# Mutating a nanobody against a Shewanella DUF7683 protein

The target, a DUF7683 domain-containing protein from Shewanella (possibly just one domain of it): MSKWYVVWYEKNGEKMIGEQSIALTLPEIREVLGVEADNPLEGCWPVKEGAAKHLSERVDMTINLVKFDYFLESYS

The starting design, a 119-residue nanobody: QVQLQESGGGLVQAGGSLRLSCAASGSTSRIIRMGWYRQAPGKLRELVAAINSEGRTIYADSVKGRFTISRDNAKNTVYLQMNSLKAEDTAVYYCNAHKKEGGDLVRYWGQGTQVTVSS

The two are predicted to dock like this:
Amino acid sequence: MSKWYVVWYEKNGEKMIGEQSIALTLPEIREVLGVEADNPLEGCWPVKEGAAKHLSERVDMTINLVKFDYFLESYS
Amino acid sequence: QVQLQESGGGLVQAGGSLRLSCAASGSTSRIIRMGWYRQAPGKLRELVAAINSEGRTIYADSVKGRFTISRDNAKNTVYLQMNSLKAEDTAVYYCNAHKKEGGDLVRYWGQGTQVTVSS
């Protein structure tokens, strides 16, 4: 069963700083990202200012888009 | 710019195995995910397997237990070991890479390699 993660990296760098599993359903992930209801959610998805706001409303984490780049990803 | 070169496709009998390779070249810093997608005639391209820079993987349900993705970070190369191949695995297989550009993502695609599984 795949799990969803918020993953963040150094701004303008490639070092992964951290990852955090999140317990959101596929419809919730689509709402966070602002994509269509039938989006297959393939690949890594940037968490920009709007998505970060939506994500913060649903999970307990501090998001700092000045310091880090954030992505939503699914893994096995 | 990132260039992706696939190899290892071909014709194989059902039950057989193939190993696909994909080498990334060019500006390969900040590639955070590489993977394989496939497309059969008349069908949408679908995820087969992907692996991130820390080694976490995801597989399509249809290939779990039969396919294994692995990555050689030093060579910017990913591999797809395909075992117990079935006719429904016949498709063009595309290498894909996700490169971080600031807070955005740029996706690169290879030209694809044909995999044909005869019964």

The site spans target strands carrying Tyr5, Tyr9, Glu19, Asp69, Phe71 and Tyr75, plus loops that include Asn12 to Met16 and Glu42 to Lys48. Every structure and binding outcome here is computed, and nothing has been measured.

Numbering runs sequentially along each chain and follows no antibody scheme. Mutations are always in the nanobody, and each variant is compared with the parent, the best design up to that point.

## 1. Ile32Leu and Leu105Arg

Ile32 in CDR1 rests against target Tyr9, Cys44 and Phe71, while Leu105 in CDR3 touches Cys44, Pro46 and Phe71. Predicted affinity is much lower with these mutations, and the variant has no reliable docked position. Both alter the cover over one hydrophobic patch, so either the reshaped side chain or the added charge could be responsible.

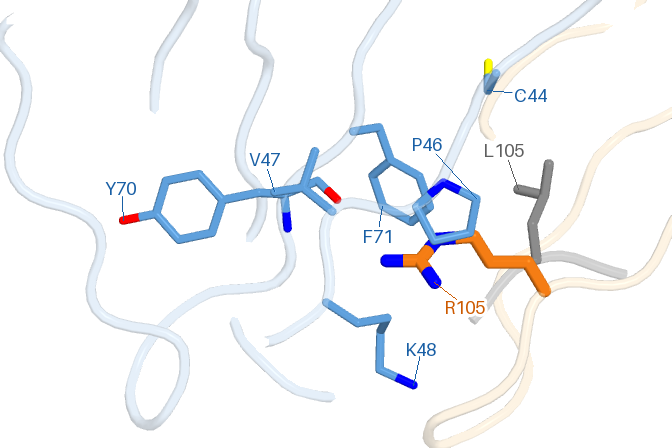
Leu105Arg overlaid on the parent's pose, with the old side chain gray, the new one orange, and target residues including Cys44, Pro46 and Phe71 blue. These views use one predicted model apiece and draw its polar contacts as dashes; some don't hold up in repeat predictions, and the text doesn't count them.

## 2. Arg33Met and Lys100Ala

Arg33 in CDR1 lies against target Gly43 and Cys44. Lys100 in CDR3 runs along target Tyr9, Asp69 and Phe71, forms a salt bridge with Asp69, and hydrogen-bonds to the backbone of Glu10 and Gly13.

The modelled interaction gets far weaker. Met33 preserves the old contacts, but Ala100 reaches only Phe71. Although nanobody Arg30 picks up a salt bridge to target Asp69, losing the lysine's network is the likelier cause of the drop.

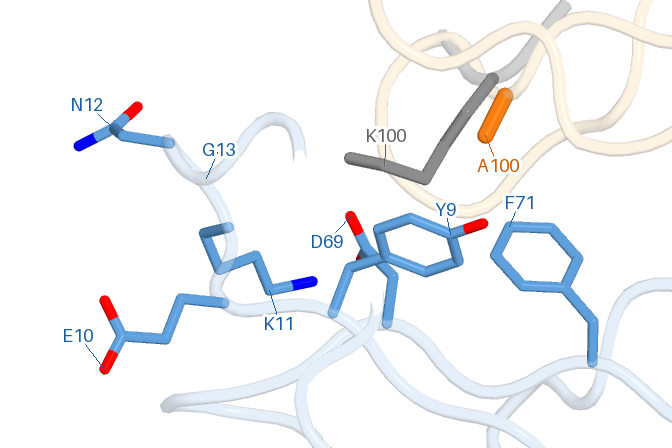
Lys100Ala with target Tyr9, Glu10, Gly13, Asp69 and Phe71.

## 3. Thr57Arg

Thr57 in CDR2 makes a backbone-to-backbone hydrogen bond with Ser76, the last target residue shown. The mutation is expected to hurt. Arg57 has no lasting contact with the target. Threonine's branched side chain favors an extended backbone, which may help align that bond.

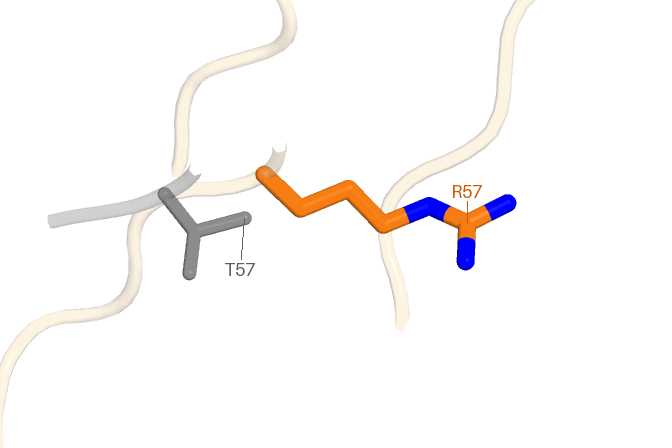
Thr57Arg, with no target residue near enough to be drawn.

## 4. Arg56Tyr and Gly103Arg

Arg56 in CDR2 touches target Tyr5, Glu19 and Tyr75, with a hydrogen bond to Tyr5 and a salt bridge to Glu19. Gly103 in CDR3 bonds through its backbone to target Asp69.

The pair is predicted to destabilize the complex severely, and no convincing binding mode emerges. Tyrosine cannot replace the salt bridge, and arginine may crowd the CDR3 loop, but their effects cannot be separated here.

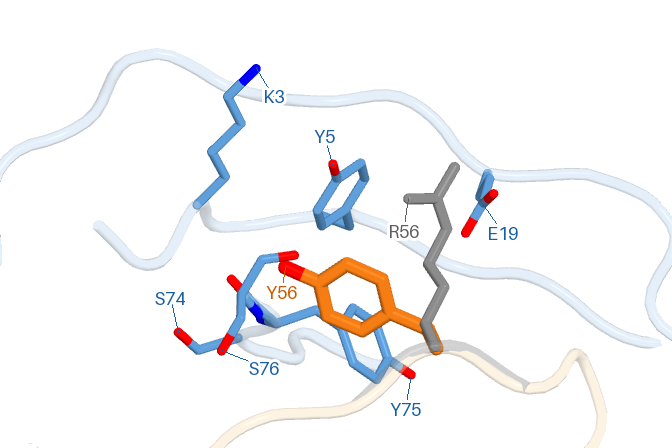
Arg56Tyr superimposed on the parent's pose, near target Tyr5, Glu19 and Tyr75.

## 5. Gly103Val

Here the glycine that hydrogen-bonds to target Asp69 changes alone. The variant is inferior by the score. Val103 touches target Lys48 but loses the Asp69 bond, and a new bond from nanobody Arg33 to the target Gly43 backbone does not compensate. The loop may need glycine's small size or backbone freedom to approach Asp69.

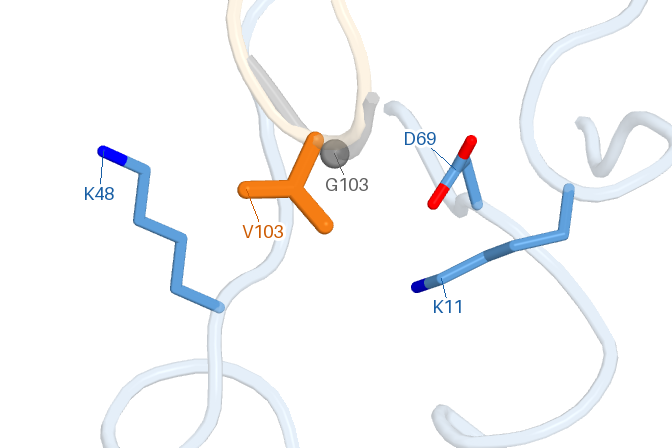
Gly103Val with target Lys11, Lys48 and Asp69.

## 6. Gly103Tyr

The same glycine, with its backbone bond to target Asp69, now becomes a large aromatic residue. Predicted affinity falls sharply, and the nanobody can no longer be placed with confidence. A ring probably aggravates whatever crowding or strain valine introduces.

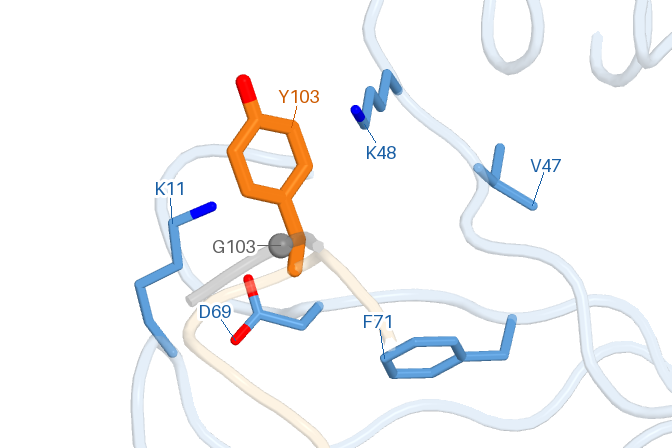
Gly103Tyr with target Lys11, Lys48, Asp69 and Phe71.

## 7. Asp104Asn

Asp104 in CDR3 forms a salt bridge with target Lys48. With asparagine, the modelled interaction gets weaker. Asn104 still hydrogen-bonds to Lys48, and nanobody Arg33 gains a bond to the target Gly43 backbone. Since the two side chains have nearly the same shape, the negative charge seems to be what counts.

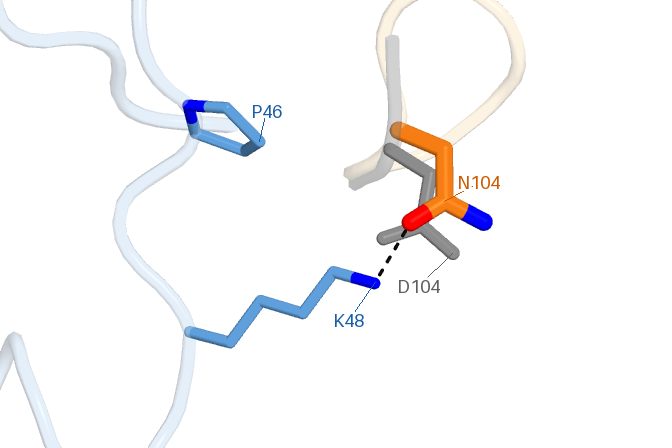
Asp104Asn beside target Pro46 and Lys48.

## 8. Glu54Asp

Glu54 in CDR2 leans on target Met16. Shortening it by one methylene is expected to hurt a great deal. Asp54 still touches Met16, and nanobody Asn52 and Arg56 even gain hydrogen bonds to target Glu73 and Tyr75, respectively. The contacts do not explain so large a loss, though aspartate may offer too little nonpolar surface beside the methionine.

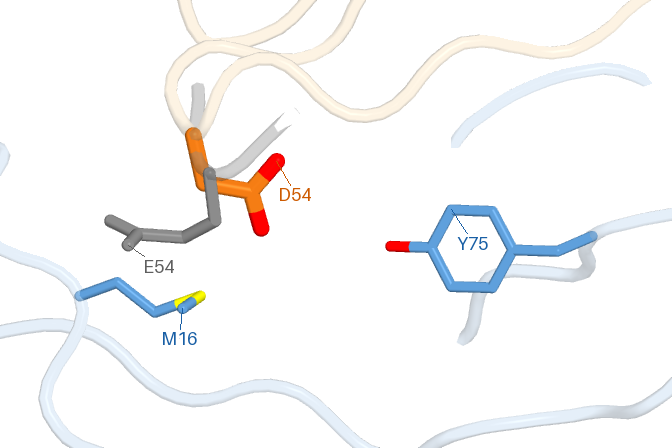
Glu54Asp with target Met16 and Tyr75.

## 9. Glu54Phe and Val106Asp

Glu54 again starts with only target Met16 as a partner, and Val106 in CDR3 has no regular partner on the target. This variant is superior by the score and becomes the parent, carrying both mutations forward.

Phe54 spreads across target Val7, Met16, Gly18 and Glu19. Nanobody Ser53 also comes against Met16, and Asp104 fits against target Lys48. Asp106 stays out of contact. An aromatic ring covering this partly hydrophobic surface is a plausible explanation, although neither mutation is tested alone.

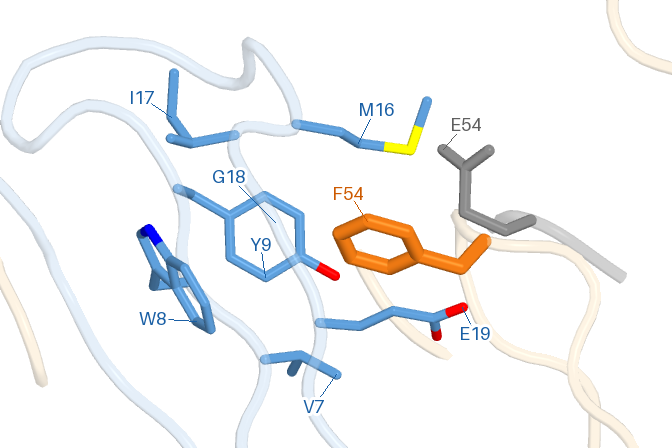
Glu54Phe with target Val7, Met16, Gly18 and Glu19.

## 10. Arg56Tyr and Gly103Arg

This pair returns on the new parent, where Arg56 touches target Tyr5 and Tyr75, hydrogen-bonds to Tyr5 and pairs with Glu19. Gly103 still bonds to target Asp69.

Predicted affinity is again far lower, with no dependable pose. The single mutations at 103 suggest that losing glycine could be enough, so the cost of replacing Arg56 remains unknown.

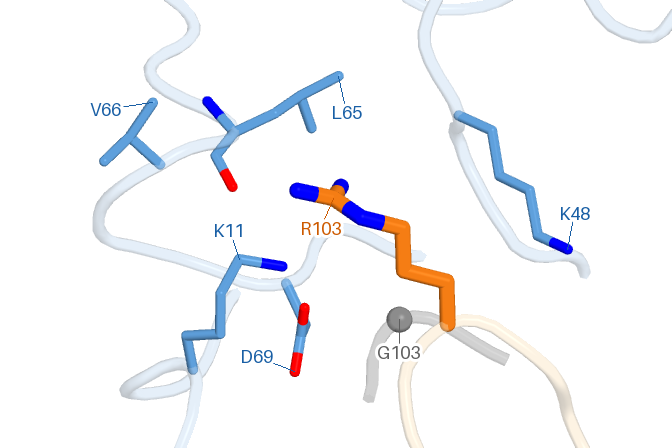
Gly103Arg laid onto the parent's pose, near target Lys11, Lys48 and Asp69.

## 11. His98Ser

His98 in CDR3 sits against target Cys44. The modelled interaction is essentially unchanged, and the parent is kept. Ser98 makes no persistent contact, and nanobody Arg33 also slips off Cys44. These contacts apparently contribute little, perhaps because nanobody Ile32 and Leu105 still cover the cysteine.

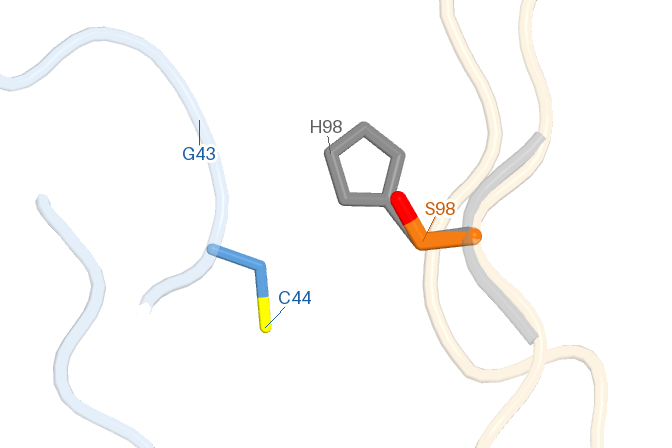
His98Ser next to target Gly43 and Cys44.

## 12. Ser29Tyr and Gly103Lys

Ser29 in CDR1 only grazes target Glu14, while Gly103 makes its backbone bond to target Asp69. The variant is markedly inferior by the score.

Tyr29 settles against Glu14, but Lys103 loses the bond and puts its positive charge near target Lys11. Nanobody Arg30, Asp104 and Leu105 lose packing against target Gly13, Lys48 and Pro46, respectively. Repulsion may add to the general cost of replacing this glycine, while the tyrosine's effect is unresolved.

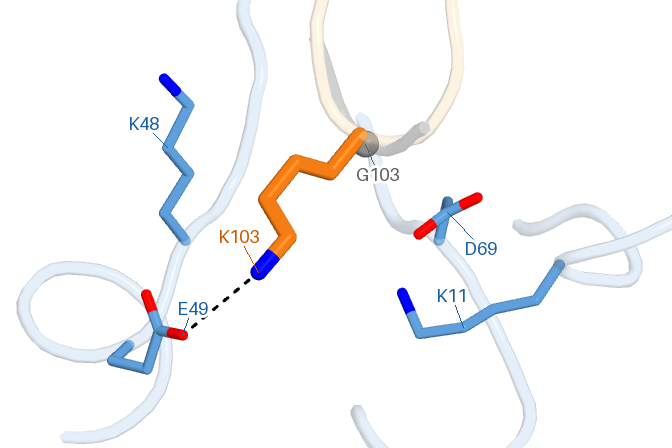
Gly103Lys with target Lys11, Lys48, Glu49 and Asp69.

## 13. Ile58Lys

Ile58 in CDR2 lies against target Tyr75. Lysine here is predicted to stabilize the complex, and the variant becomes the parent.

Lys58 keeps the Tyr75 contact and adds a salt bridge to target Glu42, which nanobody framework residue Leu47 now touches too. Nanobody Asp104 and Leu105 lose some packing, against target Lys48 and Pro46. Lysine probably suits this spot because its hydrocarbon stem can stand in for isoleucine while its amine reaches an acid.

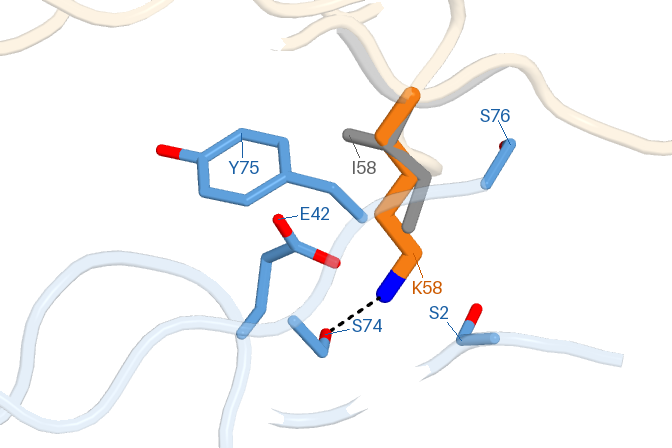
Ile58Lys with target Glu42, Ser74, Tyr75 and Ser76.

## 14. Gly102Tyr and Leu105Val

In CDR3, Gly102 just brushes target Lys11, Asp69 and Phe71, and Leu105 rests on Cys44 and Phe71. Predicted affinity is higher, so both mutations pass into the new parent.

Tyr102 lies against target Asn12, while Val105 retains both of leucine's partners. Nanobody Ser53 gains contact with target Tyr9. In exchange, framework Tyr37 loses its hydrogen bond to target Glu42, and Lys100 loses its packing against target Asp69 but keeps the salt bridge. The gain could come from the ring's added surface, valine's compact fit, or both.

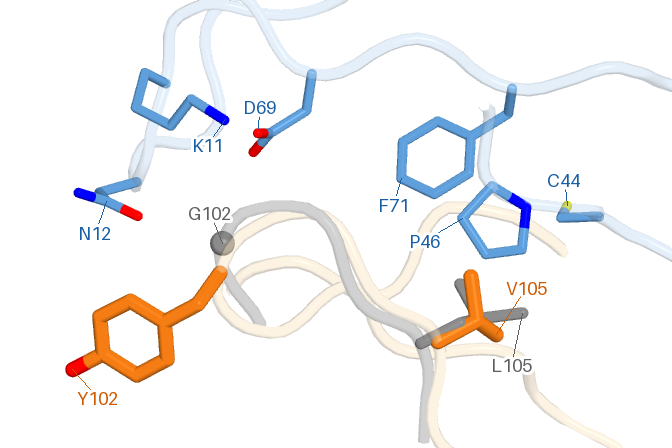
Leu105Val and Gly102Tyr with target Asn12, Cys44, Asp69 and Phe71.

## 15. Arg33Thr and Lys100His

In this parent, Arg33 forms a salt bridge with target Glu42, touches Gly43 and Cys44, and hydrogen-bonds to Tyr75. Lys100 lies along target Tyr9 and Phe71, bonding to Asp69 and the Glu10 and Gly13 backbone.

Together the mutations are expected to hurt badly. Thr33 hydrogen-bonds to target Glu73 and Tyr75. His100 touches Asp69 and Phe71 and bonds to Asp69, but misses Tyr9 and the backbone. Both salt bridges disappear, and neutral hydrogen bonds are probably poor substitutes on this acidic surface.

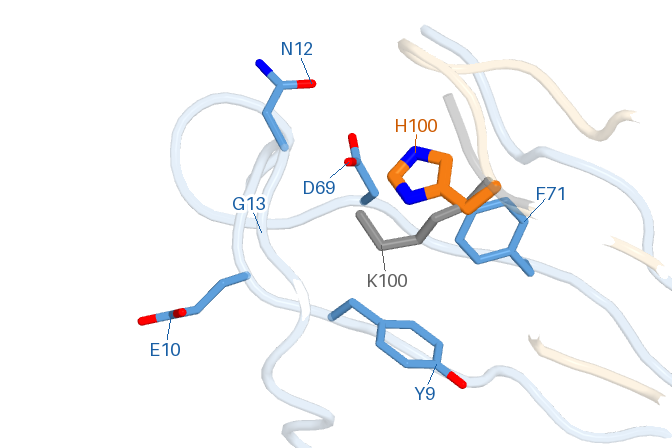
Lys100His with target Tyr9, Glu10, Gly13, Asp69 and Phe71.

## 16. Ser53Trp and Lys100His

Ser53 in CDR2 sits against target Tyr9 and Met16, and Lys100 holds the same network around target Asp69. The modelled interaction becomes much weaker.

Trp53 keeps only Met16, and neighboring Phe54 also loses target Tyr9. His100 hydrogen-bonds to target Asp69 and the Gly13 backbone but forms no salt bridge. Tryptophan may be too bulky, though the recurring loss when Lys100 changes suggests that the lysine's reach and charge matter.

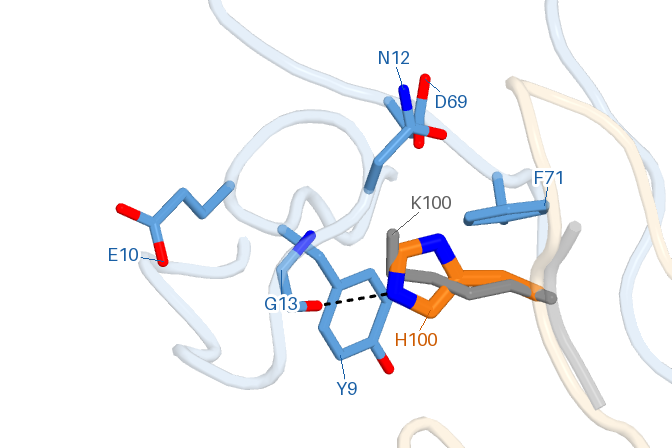
Lys100His in this variant, near target Tyr9, Gly13, Asp69 and Phe71.

## 17. Phe54Arg and Val105Pro

Phe54 covers target Val7, Tyr9, Met16, Gly18 and Glu19, while Val105 touches Cys44 and Phe71. This combination is predicted to destabilize the complex greatly.

Arg54 retains only Met16, and nanobody Asn52 and Ser53 lose contacts too. Pro105 keeps target Phe71 but trades Cys44 for Pro46. The shrunken CDR2 footprint fits a preference for a nonpolar ring at 54, although proline may also distort CDR3.

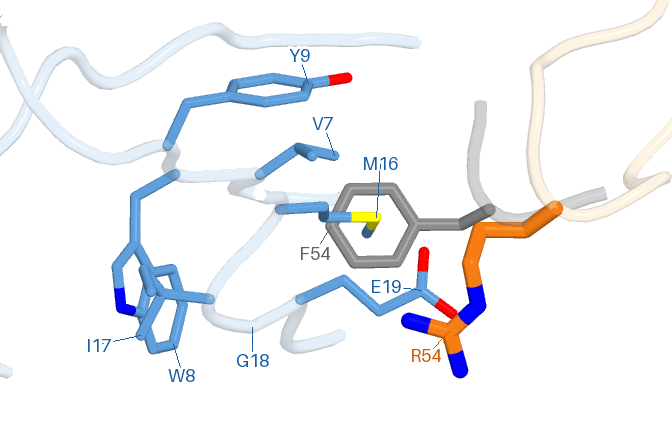
Phe54Arg with target Val7, Tyr9, Met16, Gly18 and Glu19.

## 18. Asn52Glu and Gly103Glu

Asn52 in CDR2 hydrogen-bonds to target Glu73 and touches Tyr75, and Gly103 bonds to target Asp69. The variant is far inferior by the score.

Glu52 ends up against Glu73. Glu103 touches target Lys48 but loses the backbone bond and sits near Asp69. Each mutation thus exchanges a hydrogen bond for likely repulsion between acids. Neither charge has worked at 103 in these paired variants, consistent with a need for glycine itself.

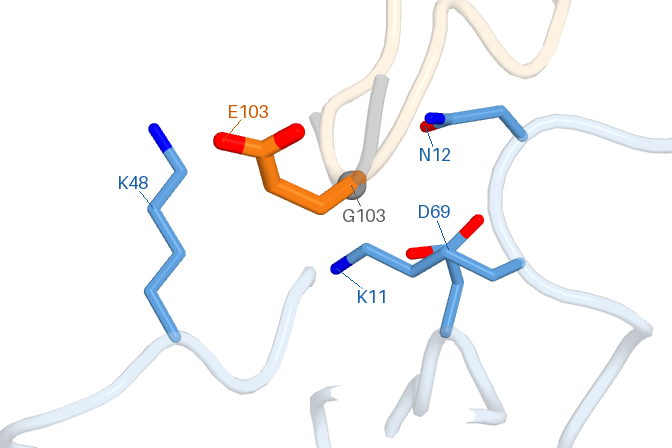
Gly103Glu with target Lys11, Asn12, Lys48 and Asp69.

## 19. Tyr59Met

Tyr59 in CDR2 hydrogen-bonds to target Ser76 through its backbone. Predicted affinity stays about level, and the parent stands. Met59 makes the same bond, although nanobody Lys58 loses one to target Ser74. The tolerance probably reflects a contact that needs only the main chain.

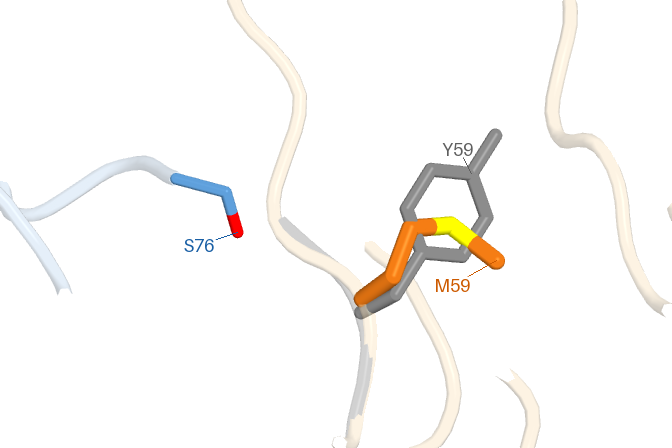
Tyr59Met beside target Ser76.

## The final design and what the target favors

Variant 14 is the best overall: QVQLQESGGGLVQAGGSLRLSCAASGSTSRIIRMGWYRQAPGKLRELVAAINSFGRTKYADSVKGRFTISRDNAKNTVYLQMNSLKAEDTAVYYCNAHKKEYGDVDRYWGQGTQVTVSS

It carries Glu54Phe, Ile58Lys, Gly102Tyr, Leu105Val and Val106Asp. Its predicted affinity is far higher than the starting design's, and its interface is modelled with confidence.

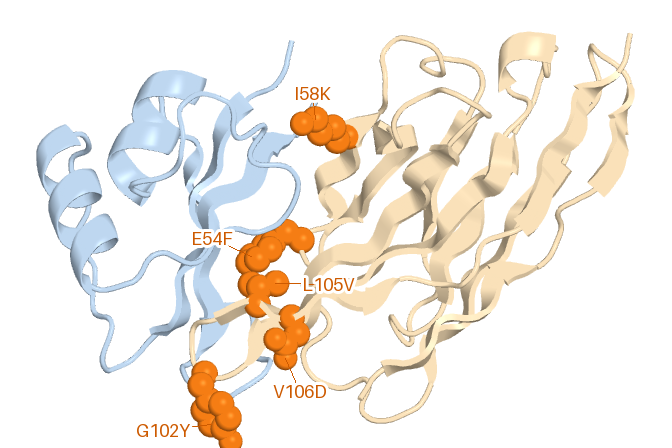
The whole final complex, with the target pale blue, the nanobody pale orange, and side chains that differ from the start as orange spheres.

The predictions favor long, positive side chains facing the target's acids. Lys58 near target Glu42 has direct support from a single mutation. Lys100 at target Asp69, Arg33 at Glu42 and Arg56 at Glu19 also look worth keeping, though they change only in paired variants. Opposite target Lys48, the preference reverses to the negative charge of Asp104.

For the nonpolar surfaces, the models favor an aromatic ring at nanobody position 54, over target Val7, Tyr9 and Met16, and aliphatic residues at 32 and 105, over target Cys44 and Phe71. Tyr102 fits beside target Asn12, though its individual contribution is unknown. Gly103 and Thr57 appear to support backbone hydrogen bonds, whereas positions 59 and 98 tolerate the substitutions tried.

The predictions argue against any side chain at 103, a shorter residue at 100, aspartate or arginine at 54, and like charges placed beside target Lys11, Asp69 or Glu73.